The surface covered by the binder is a mixed patch on a KilA-N domain-containing protein from Neisseria. Strands from the early part of the target chain supply greasy and aromatic side chains, with a few polar ones between them. Helices from later in the chain add another largely greasy face, edged by positive charges at one end. KilA-N domains occur in bacteria, phages and large DNA viruses, and are thought to bind DNA. No laboratory measurement stands behind anything below: the structures and the effects of every edit are computed.

The target sequence is: MNQVQSFNFGNIAVSFREDGYLNATQIAAHFGKLPKDYLKTEQTQQYISALAESLSERTKILTDENQLVIVKKGNSKNFTQGTWLHPKLAIHFARWLDPKFAVWCDEQIEALLNGKVSDGPAAKTTA

The binder is a 71-residue minibinder made of three helices, and its starting sequence is: NNNSSKKIPETKIQYLLIKILFLTYGLEKTKDPKEKEKILKELEKLARYMAKNEQLDKMRRRVLKIIKKFR

Computed backbone of the complex, before any changes:
Amino acid sequence: MNQVQSFNFGNIAVSFREDGYLNATQIAAHFGKLPKDYLKTEQTQQYISALAESLSERTKILTDENQLVIVKKGNSKNFTQGTWLHPKLAIHFARWLDPKFAVWCDEQIEALLNGKVSDGPAAKTTA
Amino acid sequence: NNNSSKKIPETKIQYLLIKILFLTYGLEKTKDPKEKEKILKELEKLARYMAKNEQLDKMRRRVLKIIKKFR
Repeated sequence: MNQVQSFNFGNIAVSFREDGYLNATQIAAHFGKLPKDYLKTEQTQQYISALAESLSERTKILTDENQLVIVKKGNSKNFTQGTWLHPKLAIHFARWLDPKFAVWCDEQIEALLNGKVSDGPAAKTTA
Repeated sequence: NNNSSKKIPETKIQYLLIKILFLTYGLEKTKDPKEKEKILKELEKLARYMAKNEQLDKMRRRVLKIIKKFR
């Protein structure tokens, strides 16, 4: 029954569902923003539509836009209040929060995917 | 622990990326040693999970570097 994992870092709260959904409300508040402001833009709505189409094509299962953004109201033992974003939408959302944060996120993702182990010229030049 | 050639689902990779992103952000922002240790322990757990599949090895190596930087 424990489907949510939460972390608190000073005034930052971050919660994840085990299936990867991210609580956008908690993170947006740290940046002084609201998830509704992200969701209301035409660019975001077009992105959500394209993502739902892409996922539907890849899984051969119709993915509704309502599965990418889940709004829960009221806290209970079984769920946490907030706007929850599918993992693939969550990265797009993270880049919207702040331009410096977006650049930082892109750098971290690149390093994570490429396994970068040095911060400059290689300490050793041979393979 | 057999490193088969099975591909990790893209959604799982995105989940790992997002989680590591925000945990690392928390490491850079917090000044509380208790919060730092909690984050570091979670990153170590993720690294152990990633050791189970060679397709995650690049990501695992980066996470280990992050852990070392903040310990």

In the starting model, helix 1 of the binder carries most of the interface. Its E10 forms a salt bridge with target R58 and K88. Further along, L17, I18, L21 and F22 lie against greasy target residues, among them I91, L112, I109 and F101, while K19 hydrogen-bonds to target Q5. Binder Y25 sits among target H30, F31, F101 and W104. Helix 2 meets the target strands through E35, I39 and E42, and helix 3 meets the end of a target helix through K58, M59 and R62. Each step below makes its edits on the running best, which at first is this starting design.

The first step makes the edit R61E, in helix 3 of the binder. It is level with the running best by the score, and the starting design stays in place. R61 has no steady contact with the target, and neither does E61. Reversing a charge that touches nothing would be expected to matter little, which fits the result. The one contact lost, between binder I18 and target F16, lies far from the edit in the sequence.

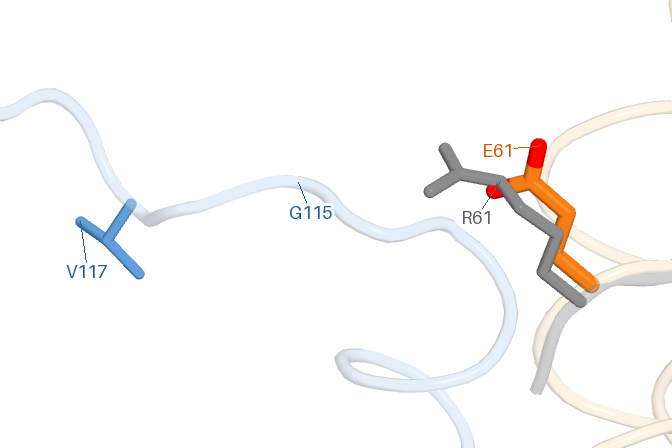
R61E in close-up, with the old side chain in gray, the new one in orange and target residues G115 and V117 in blue. In every panel, a dashed line is a polar contact in that particular model; the discussion ignores those that don't recur across predictions.

The next step is L23I, in helix 1. By the score it is inferior, so L23 is kept. L23 rests against target F7, whereas I23 touches F9 instead. Around it, K19 loses its hydrogen bond to target Q5, T11 leaves P87 and L17 leaves L113, while F22 gains A94 and L97. Both side chains are greasy and similar in size, so the difference probably lies in shape, with the branch of isoleucine sitting closer to the helix.

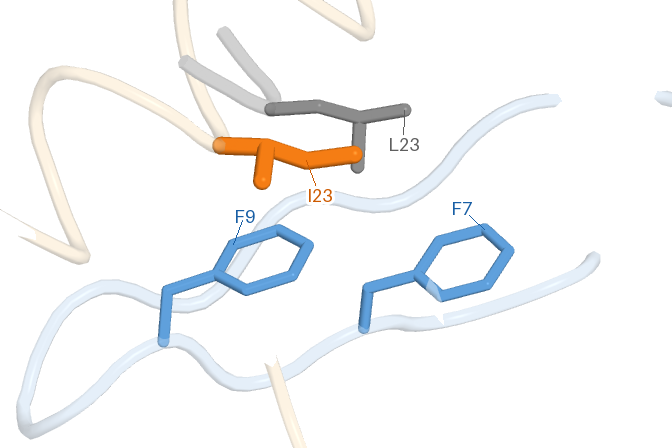
L23I in close-up, with target residues F7 and F9.

The same exchange is then made two positions earlier in helix 1, as L21I. This edit is superior by the score and is carried forward. L21 touches target W104, C105, Q108 and I109, and I21 keeps only I109. Nearby, Y15 gains P87, L17 gains I91 and F22 gains A94, while I18 gives up F16 and L22 and K19 gives up F7. With contacts both won and lost, the model offers no clear reason for the gain.

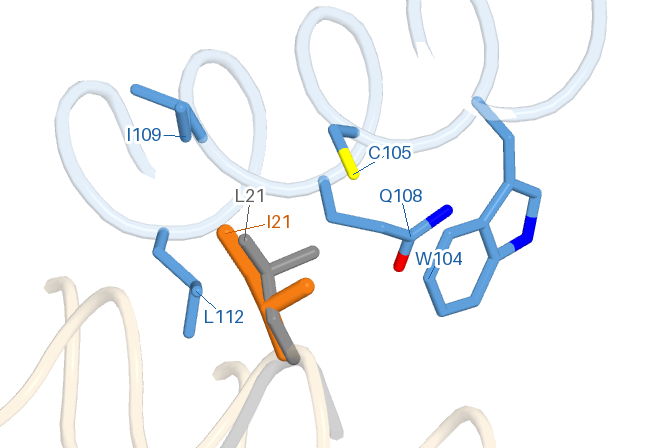
L21I in close-up, with target residues W104, C105, Q108, I109 and L112.

At the start of helix 3, the following step makes the edit K58I. The result is superior by the score, and I58 joins I21 in the running best. K58 lies against target N114 and G115 without any acidic partner there, and I58 touches N114 alone. A likely reason is that a neutral, greasy side chain gives up less water than a charged one when it is covered. In helix 2, the side chain of E35 now hydrogen-bonds to the backbone of target G10 instead of that of N8.

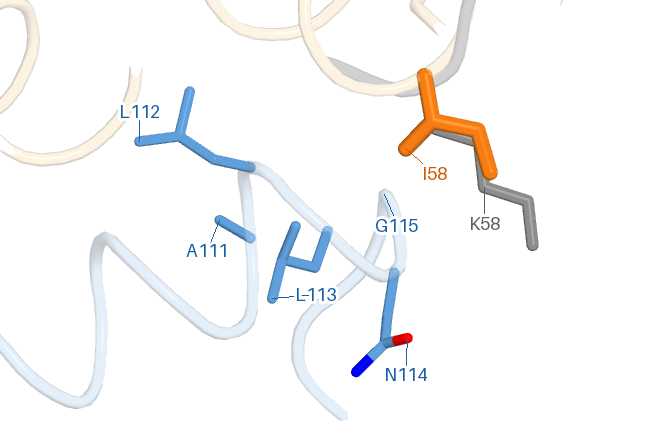
K58I in close-up, with target residues A111, L112, L113, N114 and G115.

Three edits come together next: E10P in helix 1, and E35F and I39M in helix 2. E10P+E35F+I39M is far inferior by the score, and none of the three is kept. In the running best, E10 forms its salt bridge with target R58 and K88, E35 touches N8 and F9 and hydrogen-bonds to the backbone of G10, and I39 rests on F9. For the variant, the prediction settles on no reliable placement, so its new contacts are unknown. Two of the edits remove charged side chains that have polar partners, which may contribute, but the step cannot say which edit does the harm.

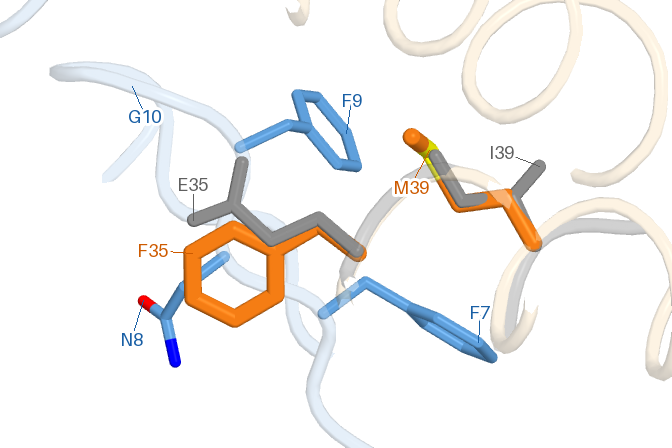
E35F and I39M in close-up, laid onto the pose of the earlier design, with target residues F7, N8, F9 and G10.

Helix 2 is edited again with K45E. By the score there is nothing to separate it from the running best, which stays unchanged. Neither K45 nor E45 has a steady contact with the target, so the charge reversal probably takes place out of the target's reach.

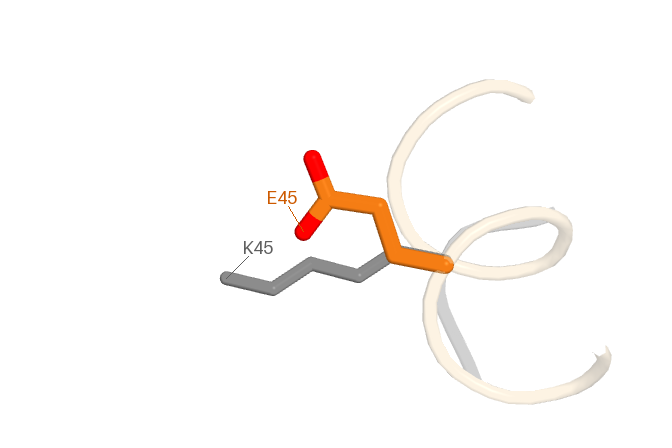
K45E in close-up, where no target residue is near enough to be drawn.

Position 23 in helix 1 returns with a much larger side chain, L23W. It is far inferior by the score, and L23 stays. W23 still touches target F7 and adds Q5, so the edited residue itself loses nothing. The changes are around it: F22 leaves A94, and E35 loses both F9 and its hydrogen bond to the backbone of G10, turning to the backbone of N8. The bulk of tryptophan may be more than this spot can take without disturbing its neighbors.

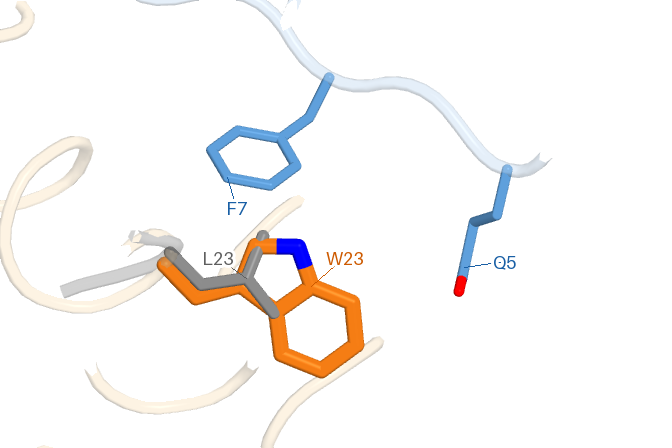
L23W in close-up, with target residues Q5 and F7.

Near the end of helix 1, the edit E28Q follows. It ranks on a par with the running best by the score, and E28 is retained. E28 has no steady target contact at this point, while Q28 lies against target W104. Removing the charge gives the residue a neighbor but no visible advantage, and the contacts do not explain why the new one counts for so little.

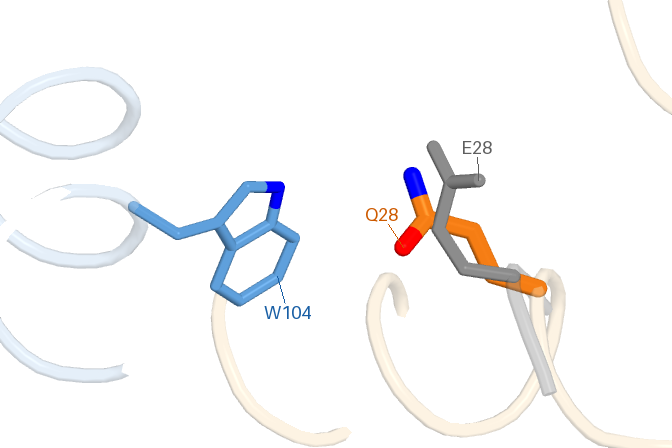
E28Q in close-up, with target residue W104.

Another combined step makes F22M in helix 1 with K38E and E42I in helix 2. Together, F22M+K38E+E42I is superior by the score, and all three edits enter the running best. F22 touches target V14, L22, I27, A94 and F101, and M22 keeps only V14 and I27. K38 gives up contact with F7 and a hydrogen bond from its side chain to the backbone of S6, and E38 has no steady contact. E42 gives up a hydrogen bond to Q5, while I42 rests against Q5 and F7. Elsewhere, K29 gains F9 and I39 gains F7. A greasy side chain at 42 suits the aromatic ring of F7, which is one plausible source of the gain, but the three effects are not separated.

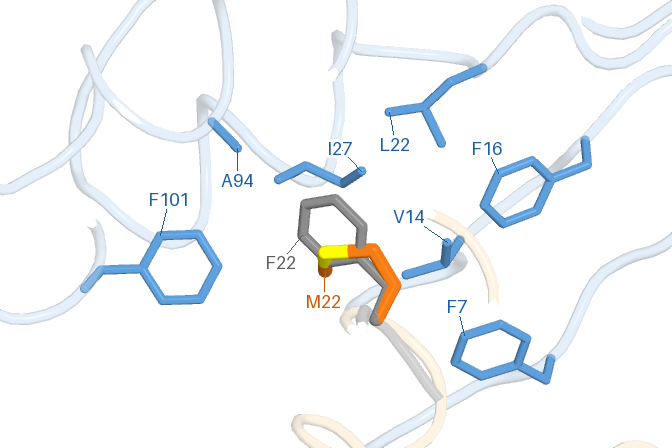
F22M in close-up, with target residues F7, V14, F16, L22, I27, A94 and F101.

Helix 3 then takes three edits at once: I58E, M59I and V63R. I58E+M59I+V63R proves far inferior by the score, and the running best is unchanged. Before the edits, I58 touches target N114, M59 rests on L112 and shares a backbone-to-backbone hydrogen bond with it, and V63 only grazes L112. No dependable placement is predicted afterwards. Two of the edits bring charge to a greasy stretch of the interface, a likely burden, though the share of each edit stays unknown.

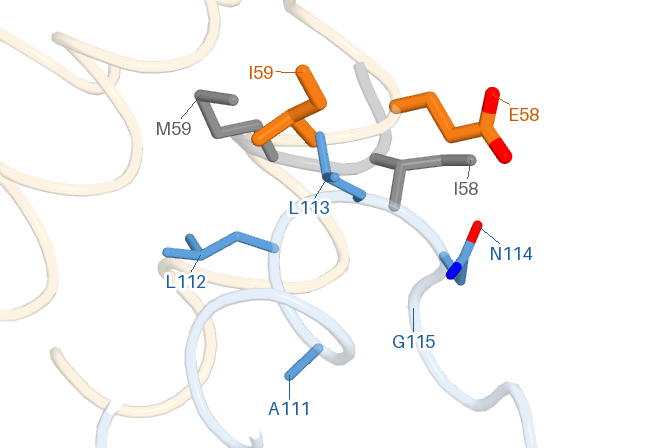
I58E and M59I in close-up, laid onto the pose of the earlier design, with target residues A111, L112, L113, N114 and G115.

A single edit in the same helix comes next, R62N. By the score the variant is inferior, and R62 remains. R62 hydrogen-bonds to target Q108 and lies along A111 and L112. N62 still touches A111 and L112, and its side chain now hydrogen-bonds to the backbone of A111, but the link to Q108 is gone. Asparagine is much shorter than arginine, so it probably cannot reach that far.

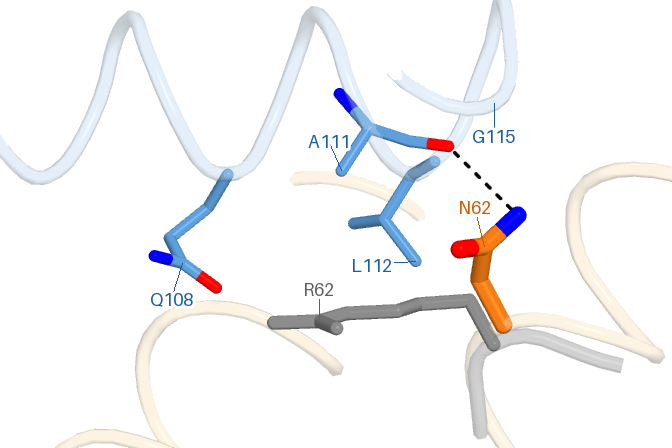
R62N in close-up, with target residues Q108, A111, L112 and G115.

In the middle of helix 1, the edit L17N is made. It comes out far inferior by the score and is not kept. L17 sits among target I91, L112 and L113, whereas N17 has no steady contact and the whole pose shifts. T11 and Y15 leave P87 and I18 leaves A90, while I21 picks up F101, M22 picks up F7 and Y25 forms a hydrogen bond to D98. A polar side chain is a poor match for three greasy neighbors, which is the likely reason.

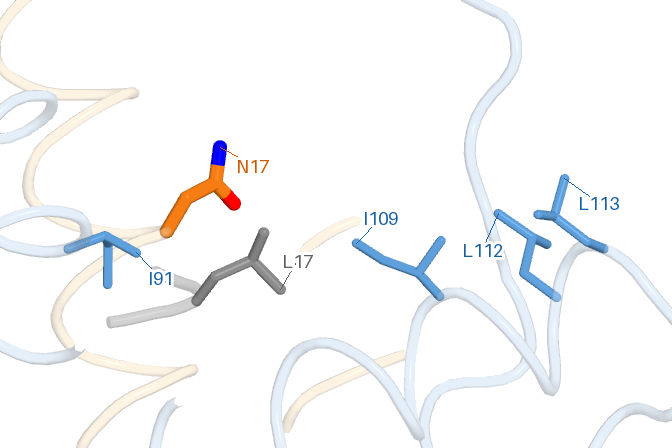
L17N in close-up, with target residues I91, I109, L112 and L113.

One turn earlier in helix 1, the edit is I13L. The score shows no real difference, so I13 stays. I13 only grazes target L113, and L13 lies against it more fully. Both side chains are greasy and of equal size, in keeping with so small an effect at the rim of the interface.

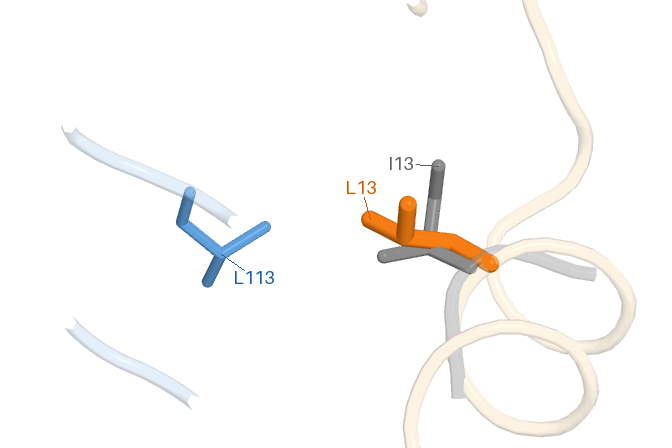
I13L in close-up, with target residue L113.

Helix 2 is next, with I39N. This edit is far inferior by the score, and I39 is retained. I39 rests against target F7. N39 loses that contact and forms hydrogen bonds to N8, one of them to its backbone. Nearby, M22 leaves V14 for F7 and F9, Y25 loses its hydrogen bond to H30, and K29 loses F9. The new hydrogen bonds apparently do not make up for taking a greasy side chain away from an aromatic ring.

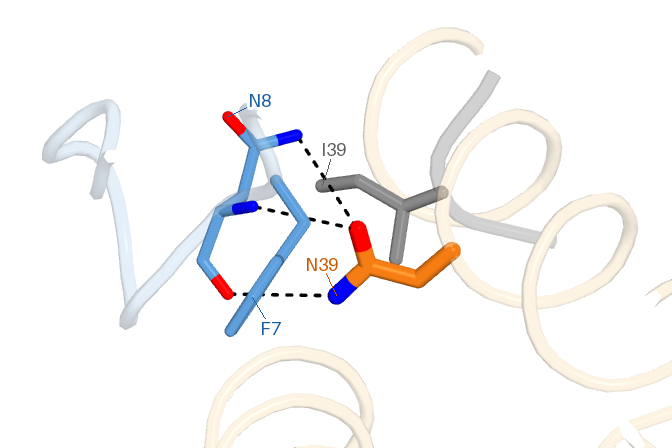
I39N in close-up, with target residues F7 and N8.

The edit K19N returns to helix 1. It is far inferior by the score, and the running best keeps K19. The lysine hydrogen-bonds to target Q5 and lies along F16. With N19, the model finds no trustworthy placement for the binder, so no new contacts can be compared. Asparagine is shorter and may be unable to serve both neighbors at once.

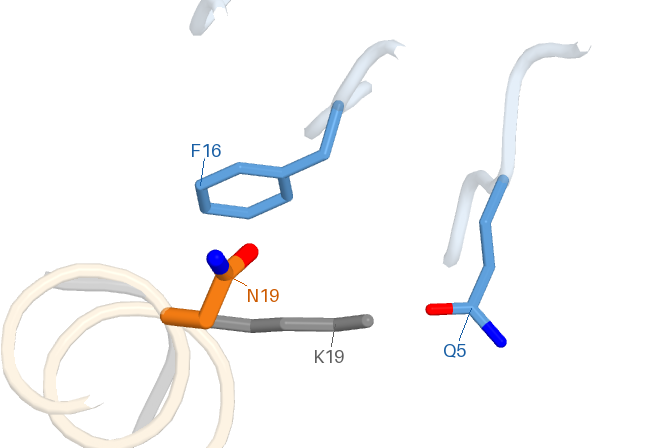
K19N in close-up, laid onto the pose of the earlier design, with target residues Q5 and F16.

Position 19 is edited again in the following step, in company: K19M and E28I in helix 1, with I39V in helix 2. By the score, K19M+E28I+I39V is far inferior, and none of it is carried forward. The running best has K19 bonded to target Q5 and resting on F16, E28 just grazing W104, and I39 against F7. Once more the prediction yields no reliable pose. Methionine is about as long as lysine but cannot form the hydrogen bond to Q5, a possible cause, though the other two edits may matter as well.

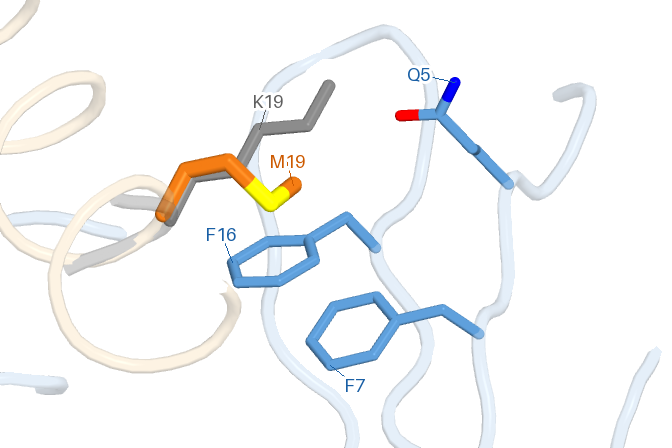
K19M in close-up, laid onto the pose of the earlier design, with target residues Q5, F7 and F16.

At the start of helix 2, the edit E35D shortens an acidic side chain. It is even with the running best by the score, and E35 stays. E35 touches target N8 and F9 and hydrogen-bonds to the backbone of G10. D35 touches only N8, although binder T30 now reaches F9. The negative charge is the same in both, which may be why the lost contacts cost so little.

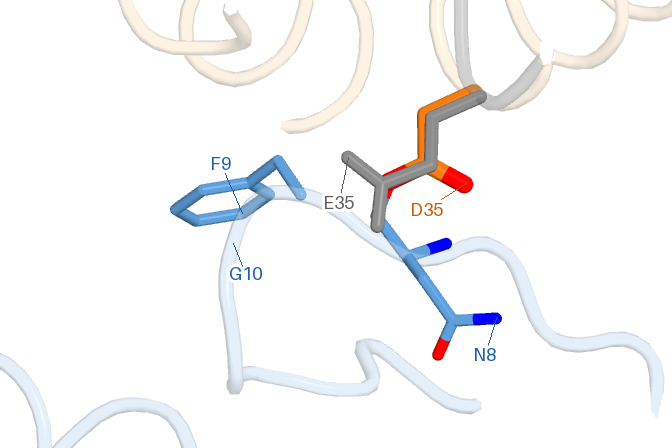
E35D in close-up, with target residues N8, F9 and G10.

Three aromatic residues arrive together: E10Y and I21F in helix 1, and I58F in helix 3. The combination E10Y+I21F+I58F is far inferior by the score, and the running best stands. Y10 touches target P87 and K88 but lacks the salt bridge that E10 makes with R58 and K88. F21 leaves W104, Q108 and I109 for F31, A94, D98 and F101, and F58 gives up N114 and merely grazes Q108 and A111. The pose shifts as well, with L17 moving from L112 to W104. Larger side chains probably force some of this movement, but the step does not show which one matters most.

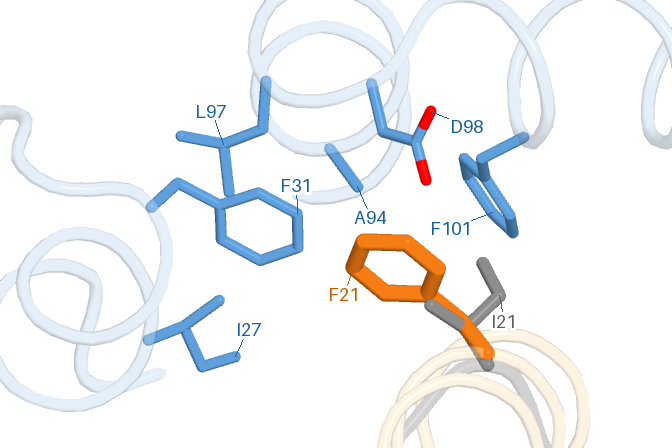
I21F in close-up, with the old binder laid onto the new pose and target residues I27, F31, A94, L97, D98 and F101.

Position 21 is then edited alone, as I21M. By the score it is far inferior, and I21 is kept. I21 touches target W104, Q108 and I109, whereas M21 only grazes F101. The loss spreads, since L17 leaves L113, I20 leaves L112 and I58 leaves N114. Methionine is greasy too, so polarity is not the issue; its longer, more flexible chain may simply suit this place less well.

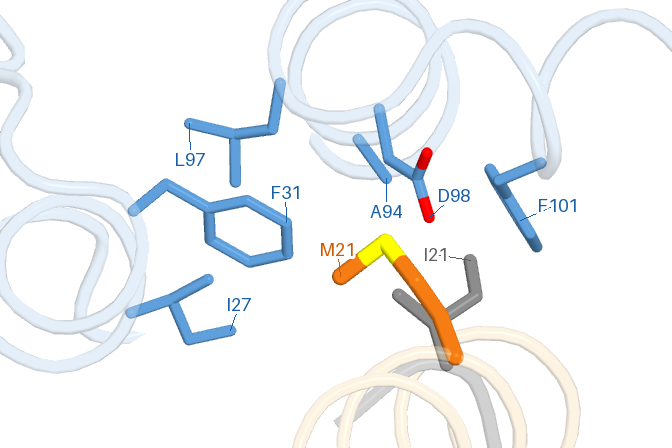
I21M in close-up, with the old binder laid onto the new pose and target residues I27, F31, A94, L97, D98 and F101.

The running best after this step is the overall best. It differs from the starting design by L21I, F22M, K38E, E42I and K58I, and it is far superior to that design by the score. Its modelled interface is confident, but whether it binds in reality is unknown. The final sequence is: NNNSSKKIPETKIQYLLIKIIMLTYGLEKTKDPKEKEEILKILEKLARYMAKNEQLDIMRRRVLKIIKKFR

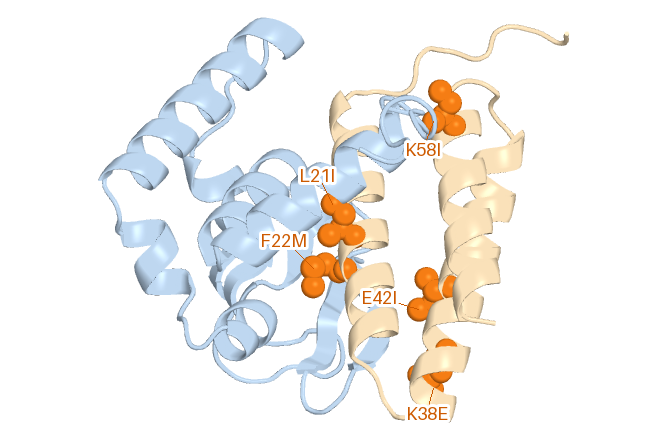
The whole final complex, with the target in pale blue, the binder in pale orange and the side chains that differ from the start as orange spheres.

Taken together, the predictions favor a binder whose first helix presents well-shaped greasy side chains to this target. Position 17 needs one to sit among target I91, L112 and L113, and asparagine there is heavily penalized. Position 21 favors isoleucine over leucine and strongly over methionine; phenylalanine also fares badly, though only in company. Position 23, facing F7, favors leucine over isoleucine and especially over tryptophan. Greasy character alone is therefore not enough, and shape counts too.

A few polar side chains also earn their place. Lysine at 19, next to Q5 and F16, is strongly favored over asparagine, and methionine fails there in a combined step. Arginine at 62, which reaches Q108, is favored over asparagine. An acid at 35 serves near N8 and G10, and glutamate and aspartate do equally well. Glutamate at 10 pairs with target R58 and K88, but its replacements were tried only alongside other edits, so its own weight is uncertain.

On the second helix, position 39 wants a greasy side chain against F7 rather than asparagine. Isoleucine at 42, also beside F7, belongs to a favorable combination with M22 and E38, and the credit cannot be divided among them. On the third helix, isoleucine at 58 is favored over lysine, while glutamate and phenylalanine there appear only in combinations that fare badly.

What the predictions advise against is polar residues in the greasy core, bulky aromatics forced into places that a smaller side chain already fills, and short replacements for long side chains that reach a polar partner. Edits at 45 and 61, which have no steady target contact, change little, as do the mild exchanges tried at 13 and 28, so effort is better spent on the positions that carry the interface.